# Fitting a minibinder to cytochrome c-555

A loop methionine of *Chlorobaculum tepidum* cytochrome c-555 offers a flexible, oily side chain for a binder to surround. This cytochrome is our target, and a helical minibinder our starting point.

Target: YDAAAGKATYDASCATCHKTGMMGAPKVGDKAAWAPRIAQGMNTLVSKSIKGYKGTKGMMPAKGGNAKLTDAQVGNAVAYMVGQSK

Starting binder: SNPVLSEDHLEALRIIGRKLGMPEFAEEIVEAVKKGLVEPVAKLLQRIFNSYEFSEKEKRKIRRLIQHLRDLLRRQ

All structures and outcomes here are computed predictions, not measurements. Target residues are always marked "target"; the rest are the binder's.

## Methionine in place of Glu28, alanine of Val41, glutamine of Arg47, phenylalanine of His68

Glu28 touches target Met23 and Met59, Val41 meets target Met22, Arg47 hydrogen-bonds to target Ala12, Ser13 and Thr16, and His68 lacks steady contact. Is predicted binding tightened or loosened?

Seemingly neither. Met28 adds target Gly58, Ala41 largely withdraws, and Gln47 bonds to target Ser13 and Gly64. Gains and losses may cancel.

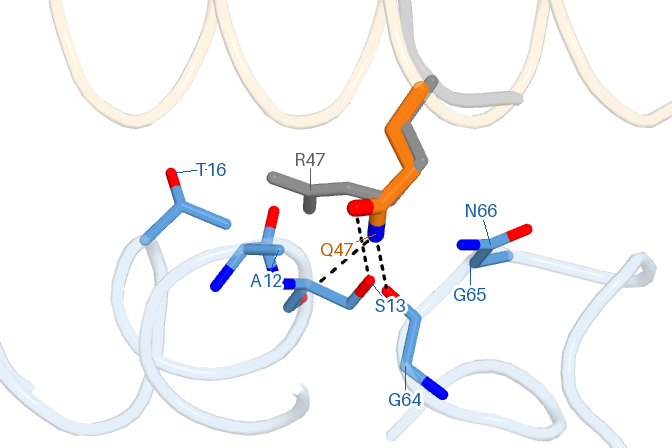
Glutamine (orange) in place of Arg47 (gray), near target Ser13 and Gly64 (blue). Only one of the repeated predictions is pictured each time, with dashes for its possible hydrogen bonds; a bond that most other predictions lack is treated as absent in the text.

## Alanine in place of Gly17, methionine of Glu28, serine of Ala32

Gly17 has no steady partner, while Glu28 and Ala32, on the second helix, face target methionines. Where does this variant stand in predicted binding?

Level with the running best. Ser32 keeps target Met22 and Met28 adds target Gly58, perhaps offset by Phe25 and Leu44 leaving target Met23.

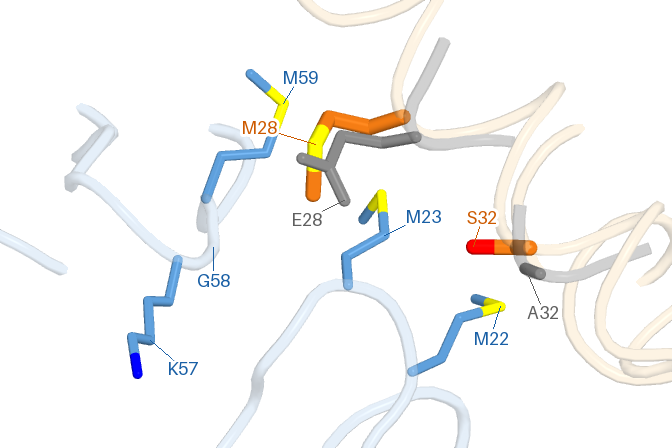
Met28 and Ser32 replacing Glu28 and Ala32, near target Met22, Met23 and Met59.

## Glutamine in place of Arg47

Arg47, on the third helix, also rests against target Gly65 and Asn66. Does this lone edit reduce the predicted hold?

No, it is about unchanged. Gln47 trades bonds to target Ala12 and Thr16 for target Gly64, suggesting the positive charge is dispensable.

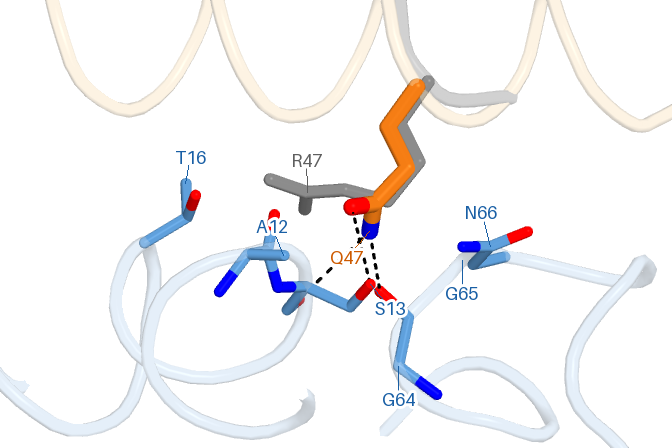
Glutamine in place of Arg47, near target Thr16 and Gly64.

## Glutamate in place of Asp8, methionine of Glu28, alanine of Val41, tryptophan of Leu72

Only Glu28 and Val41 steadily touch the target, at its methionines. Does modelled binding tighten or loosen?

It tightens, and these edits carry forward. Met28 spans target Met23, Gly58 and Met59, plausibly suiting that oily patch better than a carboxylate. Yet Met28 and Ala41 also appear in the level first trial, so contacts leave the gain unexplained.

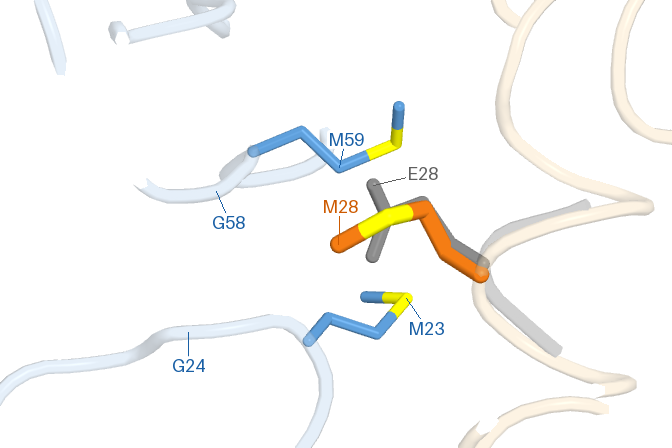
Methionine in place of Glu28, near target Met23, Gly58 and Met59.

## Tyrosine in place of Met22, tryptophan of Phe25, arginine of Ile29, phenylalanine of Tyr52

Binder Met22 lies along target Met59 to Pro61, Phe25 meets target Met23, Ile29 grazes it, and Tyr52 touches target Ala67. How does predicted binding compare with the running best?

It falls far behind, with no reliable placement. Larger rings and a new charge may disrupt packing around the methionines.

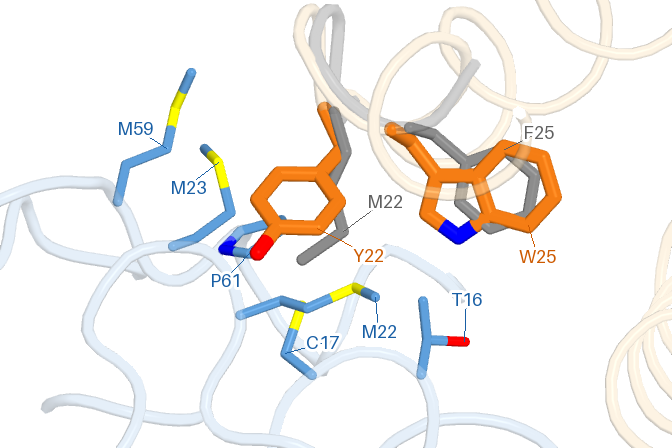
Tyr22 and Trp25 replacing Met22 and Phe25, near target Met23 and Met59, with the old binder overlaid on the new pose.

## Leucine in place of Ala32, serine of Arg47, tryptophan of Ser51, methionine of Tyr52

Ala32 touches target Met22, Arg47 target Ser13, and Tyr52 target Ala67; Ser51 hydrogen-bonds to the backbone of target Gly65 and Ala67. Does the expected hold weaken?

Yes, greatly, and the model cannot confidently seat the binder. Tryptophan probably cannot mimic serine's close bonding, though no edit is isolated.

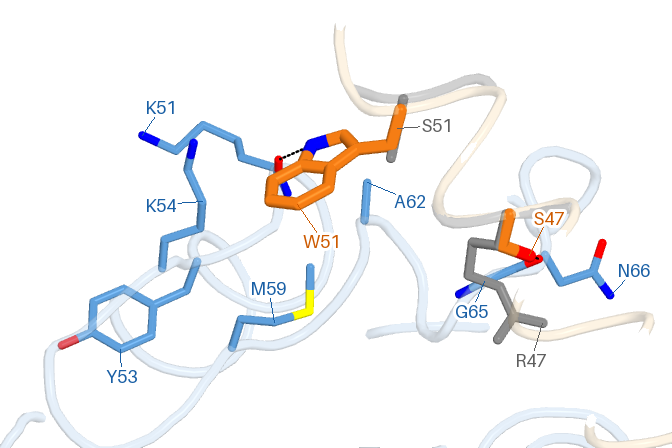
Trp51 and Ser47 replacing Ser51 and Arg47, near target Gly65 and Asn66, with the old binder overlaid on the new pose.

## Valine in place of Leu37, isoleucine of Pro40, arginine of Lys43

Leu37 and Pro40 flank target Met22, and Lys43 brushes target Thr16. Is computed binding tighter or looser?

Much looser, with no dependable pose. Losing proline's rigid ring might reshape the third helix near target Met22.

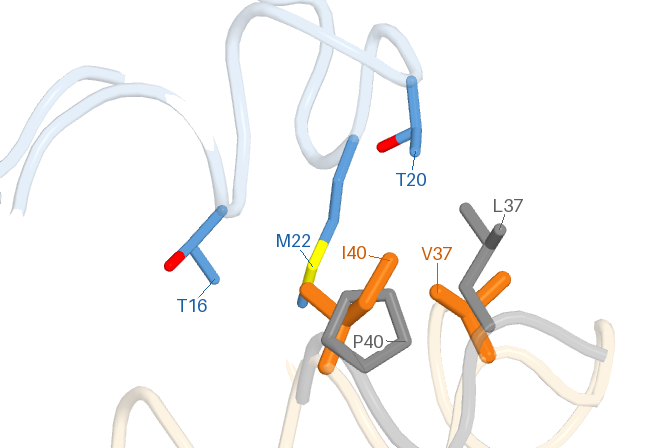
Ile40 and Val37 replacing Pro40 and Leu37, near target Thr20 and Met22.

## Isoleucine in place of Arg47, alanine of Lys59, valine of Trp72

Arg47 bonds to the target's helix; the others, on the binder's fourth helix, lack steady contacts. Where does the prediction put this variant?

About level with the running best. Ile47 leans on target Ser13 and Asn66, while Pro40, Lys43 and Leu44 engage target Thr16, possibly compensating for arginine's bonds.

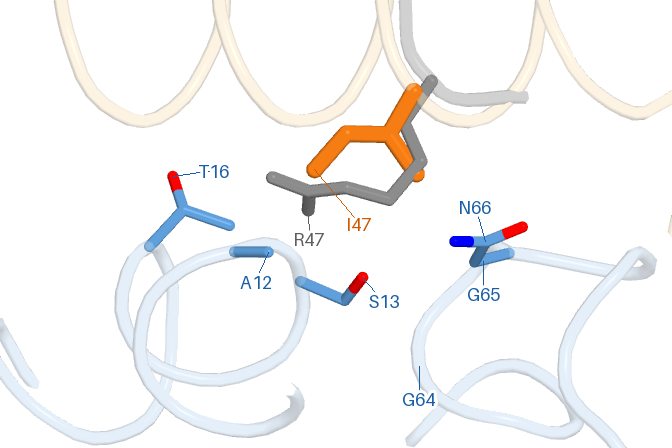
Isoleucine in place of Arg47, near target Ser13 and Asn66.

## Glutamine in place of Leu20, phenylalanine of Glu24, isoleucine of Leu37, leucine of Ala41

Leu20 grazes target Pro61, Glu24 meets target Lys54, and Leu37 and, faintly, Ala41 touch target Met22. Is the modelled hold reduced?

Yes, sharply, leaving the pose uncertain. Removing a negative charge beside the lysine is one possible cause.

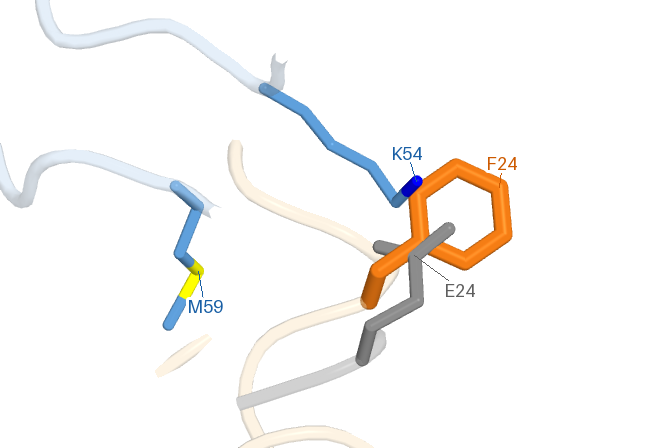
Phenylalanine in place of Glu24, near target Lys54 and Met59.

## Glycine in place of Arg47, aspartate of Asn50 and Glu53, glutamate of Lys57

Arg47 bonds around target Ser13, Asn50's backbone bonds to target Lys68, and the others lack steady partners. Is predicted binding tightened or loosened?

Apparently neither. Gly47 only skims target Gly65, suggesting arginine contributes little overall. Asp50 keeps the backbone bond, which needs no particular side chain.

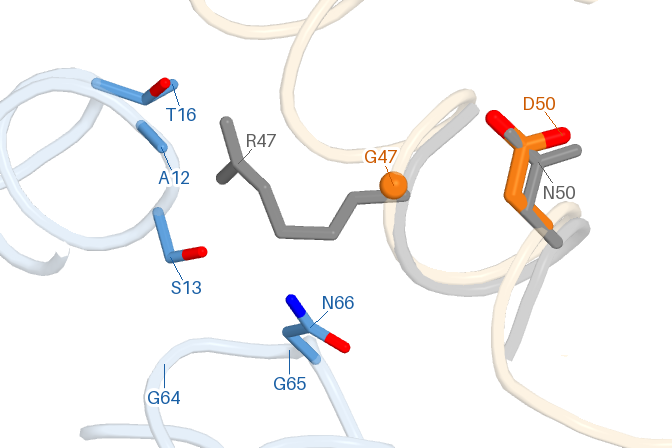
Gly47 and Asp50 replacing Arg47 and Asn50, with target Ser13 and Gly65.

## Valine in place of Ala41, glutamine of Arg47, histidine of Tyr52

Ala41 grazes target Met22, Arg47 bonds to the target's helix, and Tyr52 touches target Ala67. Where does computed binding stand?

Level with the running best. His52 keeps target Ala67 and Gln47 bonds to target Gly64, but Phe25 leaves target Met59, perhaps cancelling any benefit.

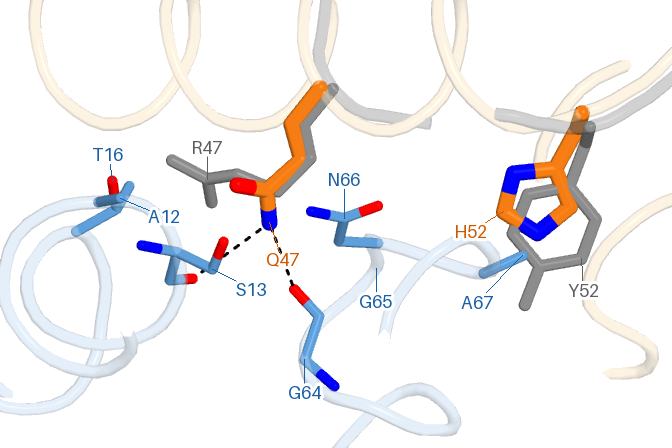
Gln47 and His52 replacing Arg47 and Tyr52, near target Gly64 and Ala67.

## Glutamine in place of Arg47, alongside Met28 and Ala41

Arg47 still bonds to target Ala12, Ser13 and Thr16. Does this edit alone reduce the predicted hold?

No, the hold becomes firmer, and Gln47 joins the running best. It bonds to the backbone of target Ser13 and Gly64, while Pro40's backbone picks up target Thr16. The same edit is neutral in the starting binder, so its value seems to depend on context.

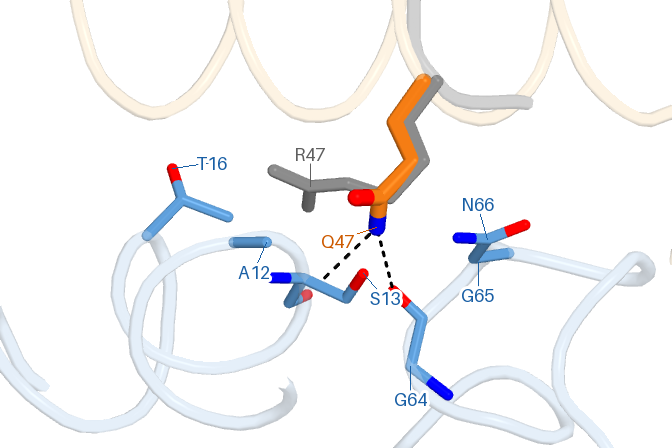
Glutamine in place of Arg47, near target Ser13, Thr16 and Gly64.

## Phenylalanine in place of Leu20, tryptophan of Met28, tyrosine of Gln47

Leu20 rests on target Pro61, Met28 on target Met23 and Met59, and Gln47 on target Gly65. Does expected binding tighten or loosen?

It loosens greatly, and no trustworthy pose emerges. Together, the aromatic rings may overcrowd the interface.

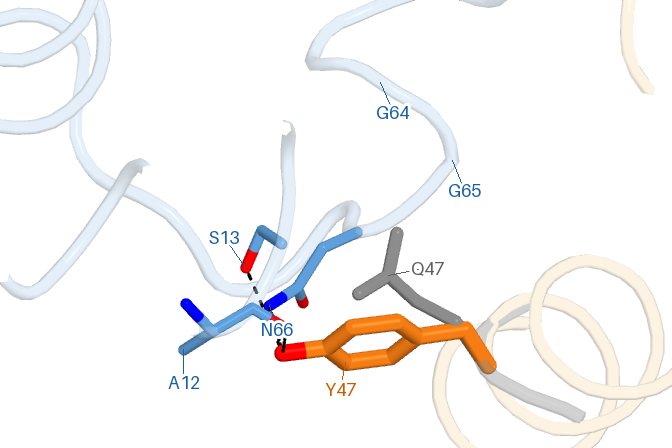
Tyrosine in place of Gln47, near target Ser13 and Gly65.

## Glutamine in place of Leu37, isoleucine of Gln47, aspartate of Asn50

Leu37, in a loop, touches target Met22; Gln47 bonds to target Ser13 and Gly64, and Asn50 to target Lys68. Where does predicted binding land?

Ahead of the running best, so these edits stay. Gln37 and Asp50 preserve their positions' contacts, Ile47 covers target Ser13, Gly65 and Asn66, and Leu44 gains target Thr16. Nonpolar packing or an acid near the lysine may help, but credit belongs to the set.

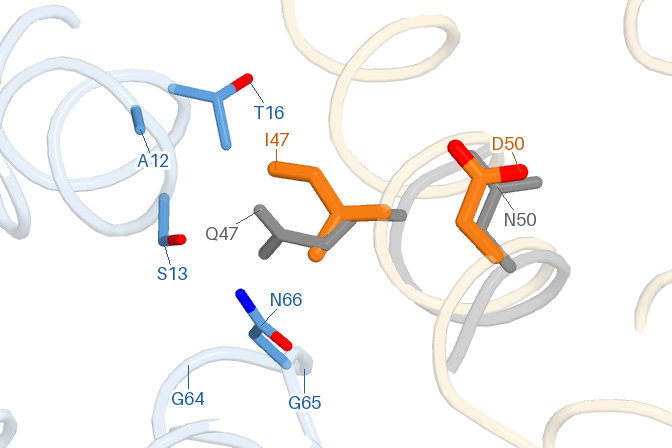
Ile47 and Asp50 replacing Gln47 and Asn50, with target Ser13 and Asn66.

## Phenylalanine in place of Met28, arginine of Ile47, glutamate of Arg60

Met28 meets target Met23 and Met59, Ile47 covers target Ser13, and Arg60 lacks steady contact. Does the computed hold suffer?

Yes, it is reduced. Phe28 keeps the same partners and Arg47 regains its hydrogen bonds, but Pro40 and Leu44 lose target Thr16. Arginine may compete with them for that threonine, though the other edits could matter.

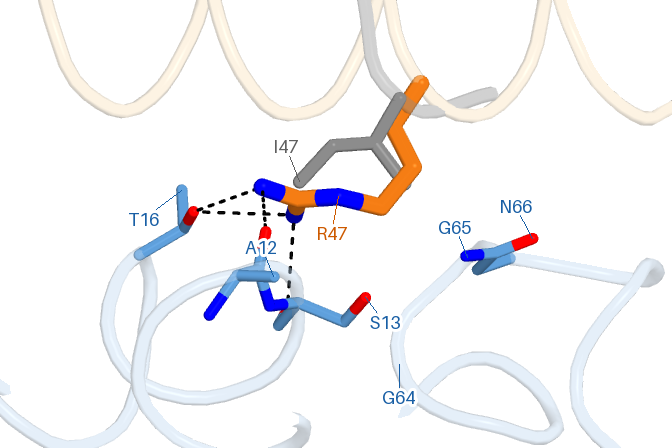
Arginine in place of Ile47, near target Ala12, Ser13 and Thr16.

## Arginine in place of Met22, tyrosine of Glu24 and Gln37

Binder Met22 lines target Met59 to Pro61, Glu24 forms a salt bridge with target Lys54, and Gln37 touches target Met22. Is modelled binding tightened or loosened?

Loosened severely, with no convincing placement. Putting charge against an oily loop while removing a salt bridge is plausibly costly.

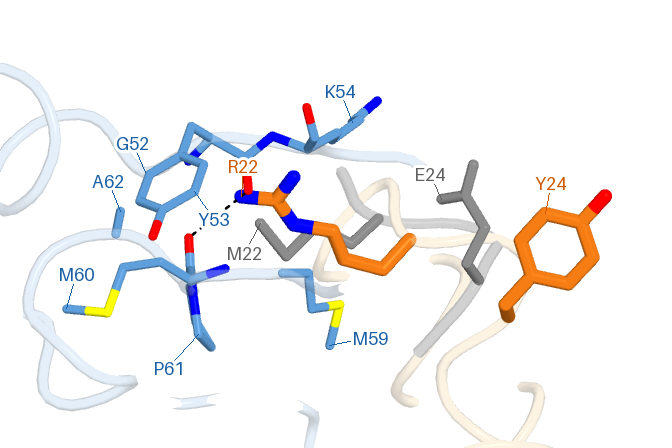
Arg22 and Tyr24 replacing Met22 and Glu24, near target Lys54 and Met60.

## Tyrosine in place of Glu24, Phe25 and Ala32, leucine of Gln37

Glu24 pairs with target Lys54, Phe25 touches target Met23, and Ala32 and Gln37 border target Met22. Where does this variant's predicted binding stand?

Far behind the running best, its pose unresolved. The salt bridge cannot form, and tyrosine may not fit alanine's space.

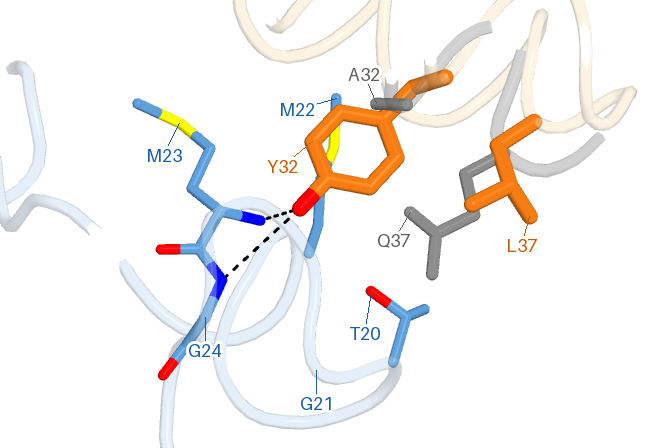
Tyr32 and Leu37 replacing Ala32 and Gln37, near target Met22 and Met23.

## What this target wants

The best design carries Glu8, Met28, Gln37, Ala41, Ile47, Asp50 and Trp72. It is predicted to bind far better than the start, with moderate confidence in its interface.

Final binder: SNPVLSEEHLEALRIIGRKLGMPEFAEMIVEAVKKGQVEPAAKLLQIIFDSYEFSEKEKRKIRRLIQHLRDWLRRQ

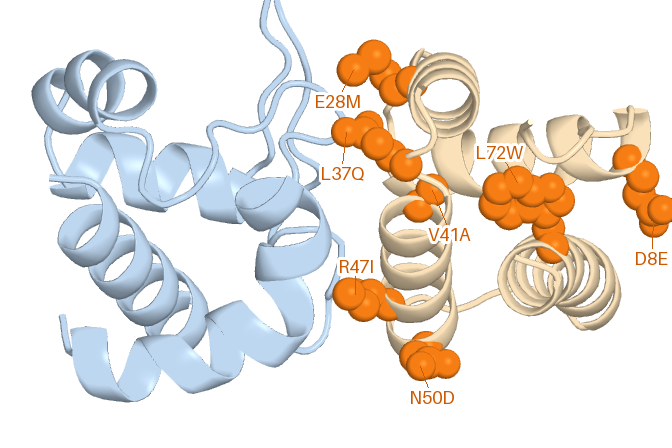
The final complex, target pale blue and binder pale orange, with changed side chains as orange spheres.

The predictions favor nonpolar side chains at binder positions 20, 22, 25 and 28, against target Met23 and the target loop from Gly58 to Pro61, with an acid at 24 for target Lys54. Around target Met22, they favor a small residue at 32, leucine or glutamine at 37, and retaining Pro40 and Leu44, which also engage target Thr16.

Position 47 is tolerant, with glutamine or isoleucine favored in some backgrounds. Ile48, Asp50, Ser51 and Tyr52 follow the target loop from Gly65 to Lys68, where small, polar Ser51 bonds to the backbone.

The predictions disfavor adding several bulky rings, placing positive charge against the methionines, or replacing Glu24, Pro40 or Ser51. Each warning comes from combined edits, so individual blame remains an inference.